# Mutating a minibinder against adenine phosphoribosyltransferase

The target, adenine phosphoribosyltransferase: MTIGTFVNRYQDKGITKVAGIEARGFLTGAPLAFQLGVGFIPIRKKGKLPSETVSEEYDLEYGKDVIEIHKDAVQSGDRILLMDDLIATGGTMIAAVKLLKKLGAQIYEAGVIIDLPDLGGSKKLQEELKVPVFAICEFEGH

The starting binder, 92 residues long: SKEEEKEKLIEFLDEFEKAYLEVISEEEYEKDVEAASKGKLKPDSLFMIMSAILDAGLKNLDAKKAIEIYREAREKGLTLEEALELVKKKMQ

Here is the predicted structure of the unmutated complex.
Amino acid sequence: MTIGTFVNRYQDKGITKVAGIEARGFLTGAPLAFQLGVGFIPIRKKGKLPSETVSEEYDLEYGKDVIEIHKDAVQSGDRILLMDDLIATGGTMIAAVKLLKKLGAQIYEAGVIIDLPDLGGSKKLQEELKVPVFAICEFEGH
Amino acid sequence: SKEEEKEKLIEFLDEFEKAYLEVISEEEYEKDVEAASKGKLKPDSLFMIMSAILDAGLKNLDAKKAIEIYREAREKGLTLEEALELVKKKMQ
């Protein structure tokens, strides 16, 4: 029970919006926002959003990529749940956290289906960015 | 084993994304993203269908077939709950 697990965890935590990282974070984040009865913030690849955006660049194995959100996606007092399907090295998730913080967001937690903690991404979020990580499944190795 | 569980789960997420992208047009995808951001996501959207399929807990999921069964049932007038139960029954 993937989405149901997140609903049970977050329904009474005062979440005001769910942010999801394109594309797999949309597949969990948008239905979760719907079931929680809160707004959804799409975090998209460069050039996909039609209006004023804030962006963050991050490294890939070959080159770089950029993610964006609308400048007005976050209001004062918002309590944000950040969603993706998997966290490994954490590059995209770290960039998403930085974007949300640029807008003054309070990030309650990052939720994923799979954490590969030995790859360091979830540790970086928790220790460096002070964002707790919840994973339905954790797997060692890789 | 845990390694086998990991591989199956990652493979499932990869296959579900592929099946989703094969079924949804770019225009439909963009409409769903915009609707979600405005709090207007429809229960029949593919995002909501994926949620229902994942919560059904189907092992070795053929996501494309599951989506097709669900959409066909909805077109025939079955409720969301009835369509999901049909998917579960046919995909067992």
């Amino acid at each position: 029970m993937t989405i149901g697990t997140f609903v049970n965890r977050y329904q009474d935590k005062g979440i005001t919006k769910v942010a999801g990282i394109e594309a797999r974070g949309f597949l969990t984040g948008a239905p979760l926002a719907f079931q929680l009865g809160v707004g959804f913030i799409p975090i998209r690849k460069k050039g996909k959003l039609p209006s004023e955006t804030v962006s963050e660049e991050y490294d890939l194995e070959y080159g770089k990529d950029v993610i964006e959100i609308h400048k007005d996606a976050v209001q004062s007092g918002d309590r944000i749940l950040l969603m993706d399907d998997l966290i490994a090295t954490g590059g995209t998730m770290i960039a998403a956290v930085k974007l949300l913080k640029k807008l003054g967001a309070q990030i309650y937690e990052a939720g994923v289906i799979i954490d590969l903690p030995d790859l360091g991404g979830s540790k970086k979020l928790q220790e460096e960015l002070k964002v707790p990580v919840f994973a339905i499944c954790e797997f060692e190795g890789h | 084993s845990k390694e086998e569980e990991k591989e199956k789960l990652i493979e499932f997420l990869d296959e579900f994304e592929k099946a989703y992208l094969e079924v949804i047009s770019e225009e439909e995808y963009e409409k769903d993203v915009e609707a979600a951001s405005k709090g207007k996501l429809k229960p029949d959207s593919l995002f909501m269908i994926m949620s229902a399929i994942l919560d059904a807990g189907l092992k070795n999921l053929d996501a494309k077939k599951a989506i097709e069964i669900y959409r066909e049932a909805r077109e025939k007038g079955l409720t969301l709950e009835e369509a999901l139960e049909l998917v579960k029954k046919k995909m067992q």

The site centred on a largely hydrophobic helical stretch of the target, from Ala23 to Gln35. Around it lay the target's N-terminus, a strand bearing Phe40 and Arg44, and a nonpolar patch including Ile114 and Phe139. The binder met this surface with three helices and a loop.

All structures and effects here were computed rather than measured. Each round modified the current lead, initially the starting binder. Mutated residues are the binder's, and their contact partners are the target's.

## Round 1: glutamate 17 to serine

Glu17, in helix 1, packed against the target's Arg24 and formed a salt bridge with it. The predicted change in binding was an increase, and the variant became the current lead. Ser17 kept only the packing. The binder's Asp14 also paired with Arg24, so a second acid may have been dispensable, though the contacts did not explain the gain.

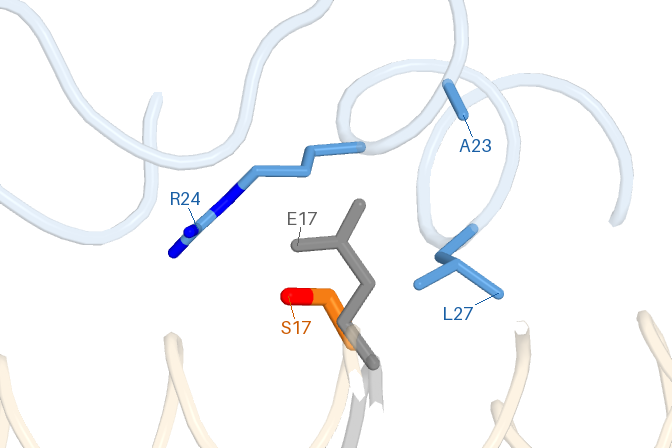
Glutamate 17 to serine near Arg24, with the old side chain gray, the new one orange and target residues blue. Only one of the repeated predictions is pictured each time, with dashes for its possible hydrogen bonds; the discussion ignores those that don't recur across predictions.

## Round 2: leucine 13 to histidine

Leu13, also in helix 1, rested on Ile113 and Ile114. Against the current lead, modelled binding was weaker. His13 reached only Ile113, and its polar ring probably suited these aliphatic partners poorly.

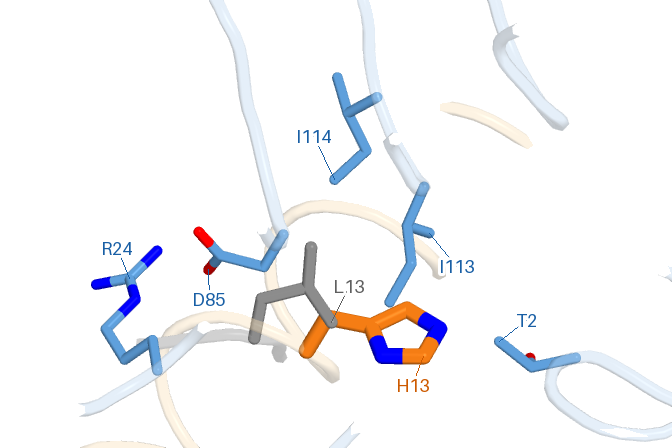
Leucine 13 to histidine, with Asp85, Ile113 and Ile114.

## Round 3: leucine 41 to proline

Leu41, in the loop between helices 2 and 3, lay against Ala30. The predicted effect on binding was a large reduction. Pro41 touched Phe34 instead, and its constrained backbone may have distorted the loop.

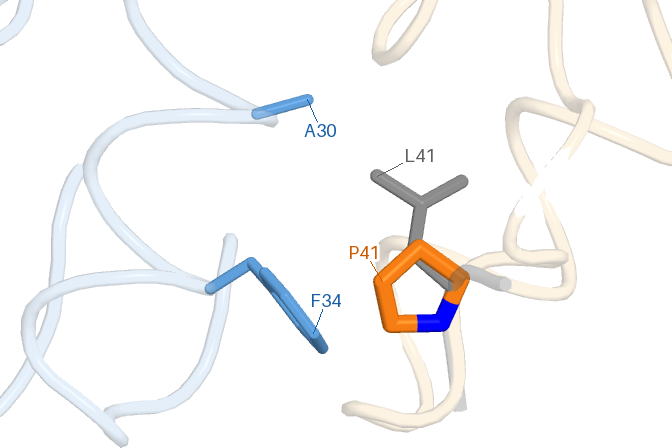
Leucine 41 to proline, with Ala30 and Phe34.

## Round 4: methionine 48 to phenylalanine

Met48, in helix 3, covered Pro31 and Phe34. In the model, the variant seemed to bind less strongly than the current lead. Phe48 kept both partners and added Gln35, but the binder's Ser51 left Pro31. The rigid ring may have fitted less well than flexible methionine.

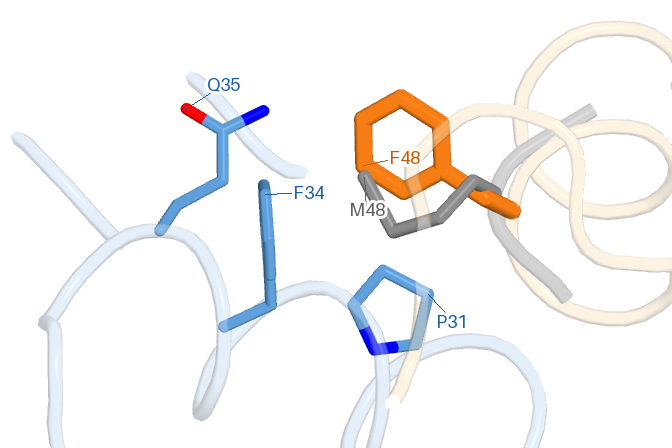
Methionine 48 to phenylalanine, with Pro31, Phe34 and Gln35.

## Round 5: aspartate 55 to glutamate

Asp55, in helix 3, packed on Met1 and Ile3 and hydrogen-bonded to the backbone of Thr2, Ile3 and Gly4. The binder carrying glutamate was predicted to outperform the current lead, and replaced it. Glu55 bonded to the backbone of Met1, Thr2 and Ile3, and to the Thr2 side chain. The extra methylene probably positioned the carboxylate better against the target's N-terminus.

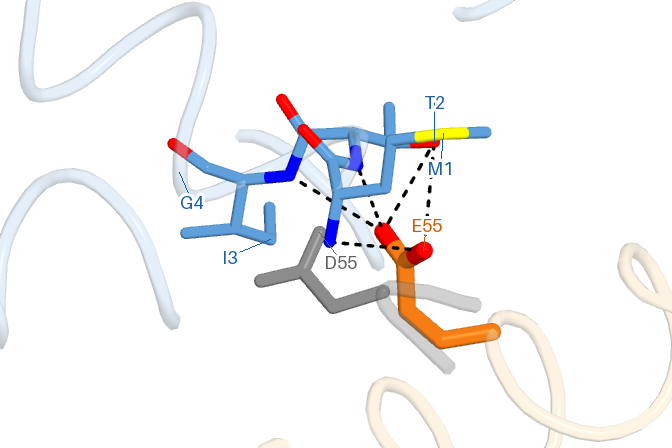
Aspartate 55 to glutamate, with Met1 through Gly4.

## Round 6: lysine 6 to leucine and leucine 41 to phenylalanine

Lys6, in helix 1, lay along Leu116 and Phe139, while Leu41 touched Ala30. Together the mutations appeared to impair modelled binding severely. Leu6 kept its partners and Phe41 added Phe34, but the binder's Glu55 lost its hydrogen bonds to Thr2. Neither mutation could be blamed individually.

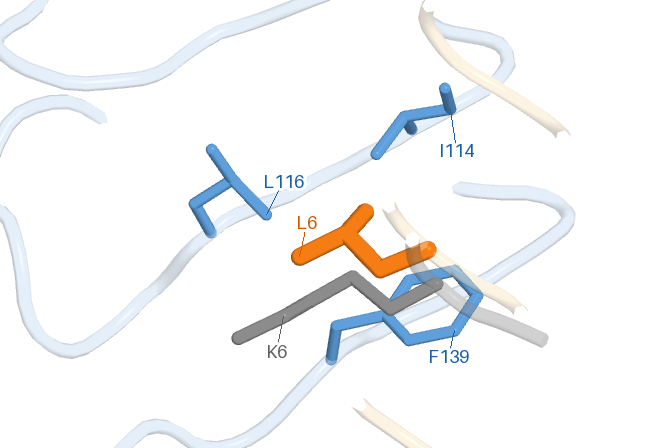
Lysine 6 to leucine, with Leu116 and Phe139.

## Round 7: leucine 13 to isoleucine

Leu13 still sat on Ile113 and Ile114. Predicted binding showed a large decrease. Ile13 kept Ile114 but exchanged Ile113 for the acidic Asp85. Like histidine, it held only one of the two isoleucines, suggesting that leucine's shape mattered beyond its hydrophobicity.

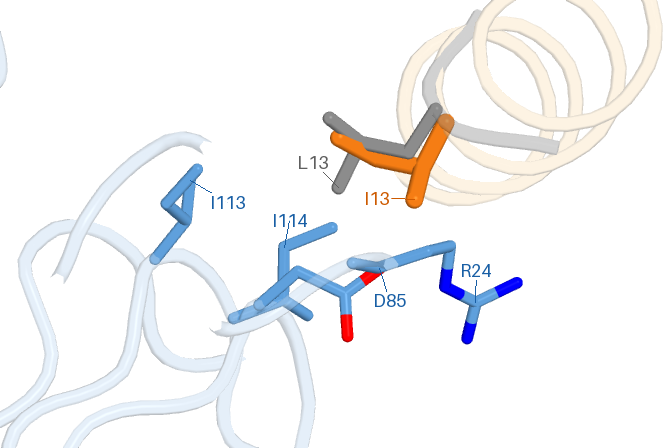
Leucine 13 to isoleucine, with Asp85, Ile113 and Ile114.

## Round 8: leucine 58 to phenylalanine

Leu58, in helix 3, only grazed Thr2. Compared with the current lead, computed binding was far weaker. Phe58 found no lasting partner, and the binder's Ser51 lost its hydrogen bond to the Leu27 backbone. The ring may have shifted the helix, but direct contacts offered little explanation.

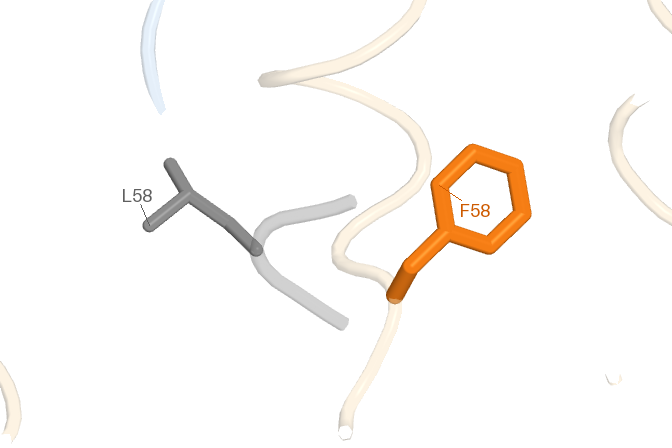
Leucine 58 to phenylalanine, with the old binder overlaid on the new pose and no target residue near enough to draw.

## Round 9: lysine 6 to methionine and methionine 48 to phenylalanine

Lys6 contacted Leu116 and Phe139, and Met48 contacted Pro31 and Phe34. The modelled effect was a steep reduction in binding. Met6 kept Phe139 but traded Leu116 for Ile114 and Cys137, while Phe48 retained both partners. Phe48 alone had cost less in an earlier lead, so Met6 may have added to the damage.

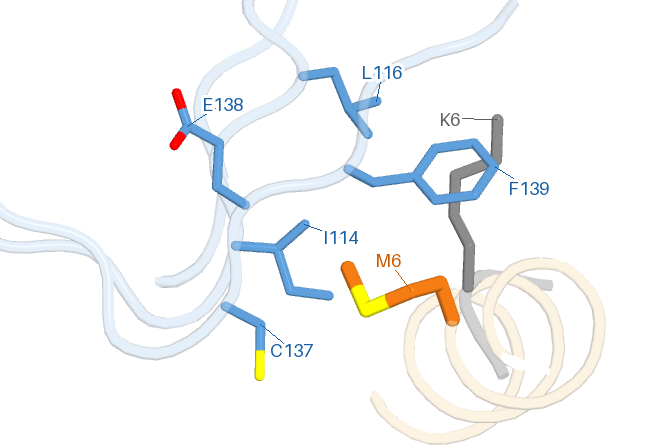
Lysine 6 to methionine, with Ile114, Leu116, Cys137 and Phe139.

## Round 10: tyrosine 29 to lysine

Tyr29, in helix 2, packed on Glu22 and Phe26 and hydrogen-bonded to Glu22. The variant was predicted to bind much less strongly than the current lead. Lys29 formed a salt bridge with Glu22 but lost the packing and approached the target's Arg44 and Lys48. Lost ring contact and charge repulsion probably outweighed the new pairing.

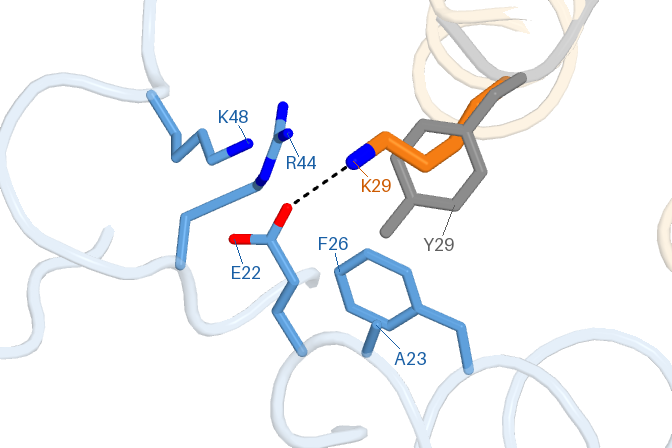
Tyrosine 29 to lysine, with Glu22, Phe26, Arg44 and Lys48.

## Round 11: tyrosine 20 to arginine and alanine 36 to valine

Tyr20, in helix 1, leaned on Leu27, and Ala36, in helix 2, on Phe40. The binder carrying both mutations fell far short of the current lead in predicted binding. Arg20 left Leu27 and merely brushed Ala23, while Val36 added Ala30. Lost hydrophobic packing and crowding by valine were both plausible causes.

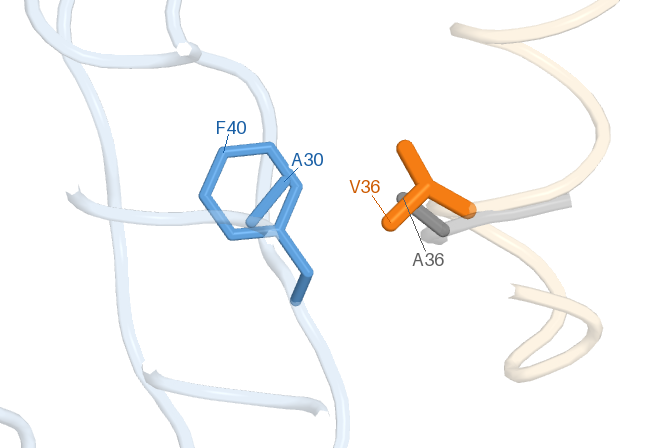
Alanine 36 to valine, with Ala30 and Phe40.

## Round 12: tyrosine 29 to glutamate

Tyr29 still engaged Glu22 and Phe26. Glutamate appeared to impair computed binding greatly. Glu29 sat near the like-charged Glu22 and paired with Arg44, which lost its salt bridge to the binder's Glu30. Either charge thus met repulsion here and gave up Phe26, suggesting that the site preferred a neutral aromatic.

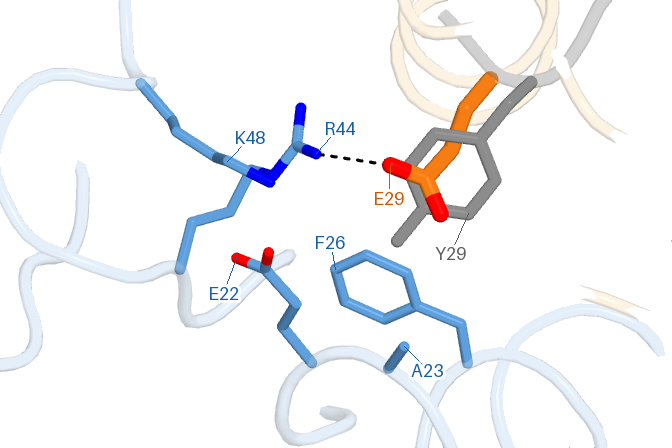
Tyrosine 29 to glutamate, with Glu22, Phe26 and Arg44.

## Round 13: leucine 9 to phenylalanine and glutamate 55 to arginine

Leu9, in helix 1, nestled against Ile114, Cys137 and Phe139, while Glu55 held the target's N-terminus. The predicted change in binding was a sharp decrease. Phe9 exchanged Phe139 for Ile113, and Arg55 scarcely reached Met1. Arginine cannot accept hydrogen bonds as a carboxylate does, though either mutation could have been responsible.

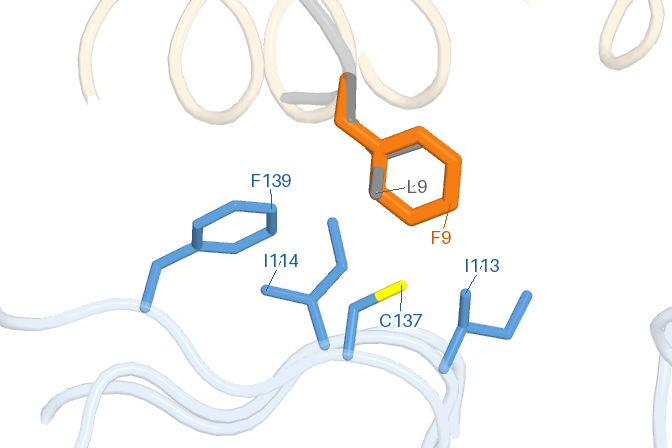
Leucine 9 to phenylalanine, with Ile113, Ile114, Cys137 and Phe139.

## Round 14: serine 51 to tyrosine

Ser51, in helix 3, touched Pro31 and hydrogen-bonded to the Leu27 backbone. Relative to the current lead, modelled binding was weaker. Tyr51 kept Pro31 and gained Ile3 but gave up the hydrogen bond. The binder's Glu55 also lost contacts with Thr2, perhaps displaced by the ring.

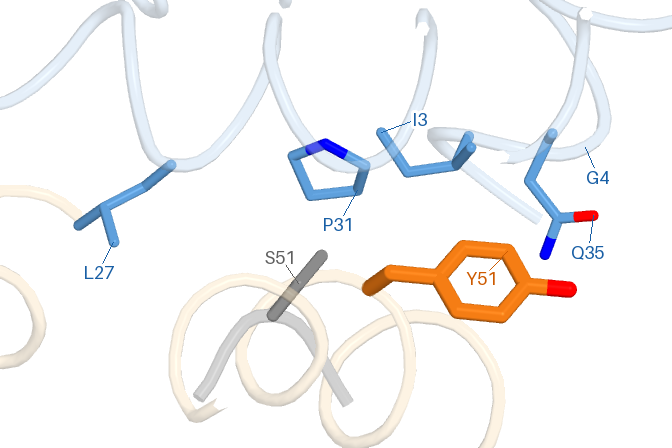
Serine 51 to tyrosine, with Ile3, Leu27 and Pro31.

## Round 15: leucine 9 to tyrosine

Leu9 packed on Ile114, Cys137 and Phe139. The computed effect was a large reduction in binding. Tyr9 kept all these partners, although the binder's Glu55 lost its bond to the Ile3 backbone. An aromatic may have been too bulky here, but the contacts left the size of the loss unexplained.

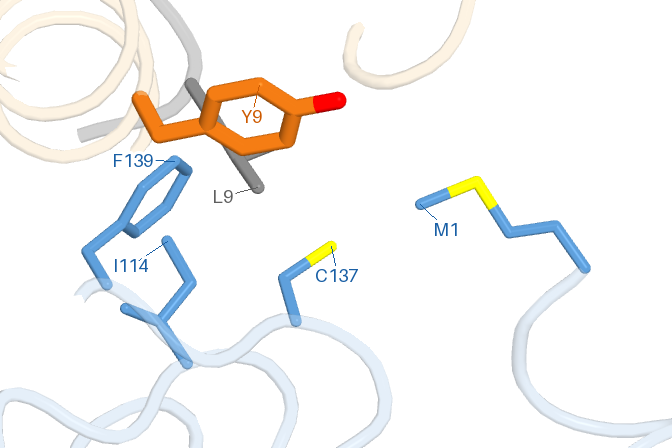
Leucine 9 to tyrosine, with Ile114, Cys137 and Phe139.

## Round 16: glutamate 55 to glycine

Glu55 made hydrogen bonds to Met1, Thr2 and Ile3. In the model, the variant seemed to bind far less strongly than the current lead. Gly55 managed only a backbone bond to Met1. Removing the carboxylate probably released the N-terminus, and glycine may also have loosened helix 3.

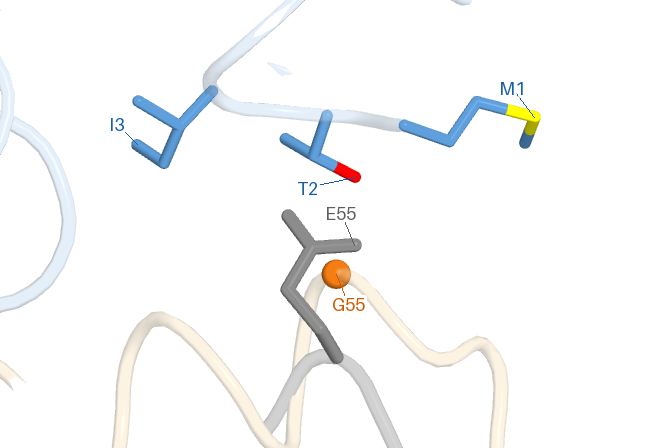
Glutamate 55 to glycine, with Met1, Thr2 and Ile3.

## Round 17: tyrosine 20 to tryptophan and proline 43 to methionine

Tyr20 rested on Leu27, and Pro43, in the loop, on Phe34. The binder carrying both mutations outperformed the current lead in predicted binding and took its place. Each new residue kept its partner, while the binder's Leu21 gained Ala23 and its Met50 gained Leu27. Larger side chains may have covered the hydrophobic surface more fully, though neither mutation was tested alone.

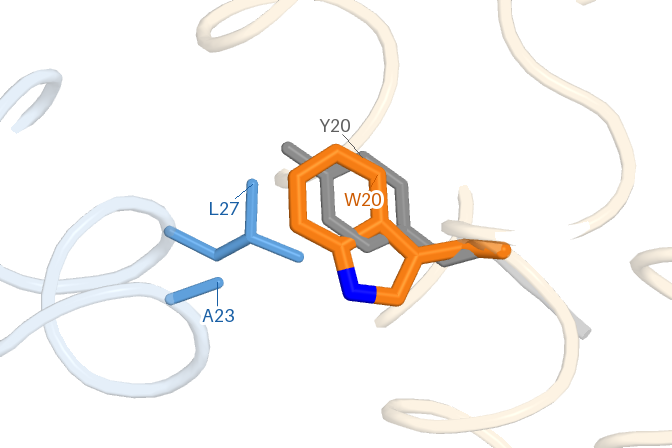
Tyrosine 20 to tryptophan, with Ala23 and Leu27.

## The final design and what the target wants

The best design carried Ser17, Trp20, Met43 and Glu55. It was predicted to bind far better than the starting binder, with a confidently modelled interface.

Its sequence: SKEEEKEKLIEFLDEFSKAWLEVISEEEYEKDVEAASKGKLKMDSLFMIMSAILEAGLKNLDAKKAIEIYREAREKGLTLEEALELVKKKMQ

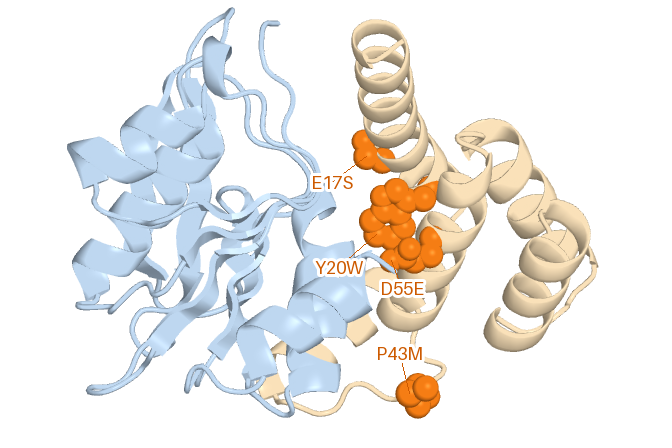
The final complex, with the target pale blue, the binder pale orange and the mutated side chains as orange spheres.

The predictions favored well-fitted hydrophobic packing: binder leucines at 9 and 13 against the target's Ile114 patch, Leu41 on Ala30, and Met48 on Pro31 and Phe34. Binder Trp20 on Leu27 and Met43 on Phe34 were favored as a pair.

Among polar contacts, they favored glutamate at binder position 55 for the target's N-terminus, a small hydrogen-bonding serine at 51, and tyrosine at 29 to serve both Glu22 and Phe26. Serine beat glutamate at 17, despite the lost salt bridge.

They disfavored either charge at binder position 29, proline at 41, glycine at 55, histidine or isoleucine at 13, and aromatic rings at 9, 48, 51 and 58. Replacing the binder's Lys6 with a hydrophobic residue also fared badly, but was tried only in combination.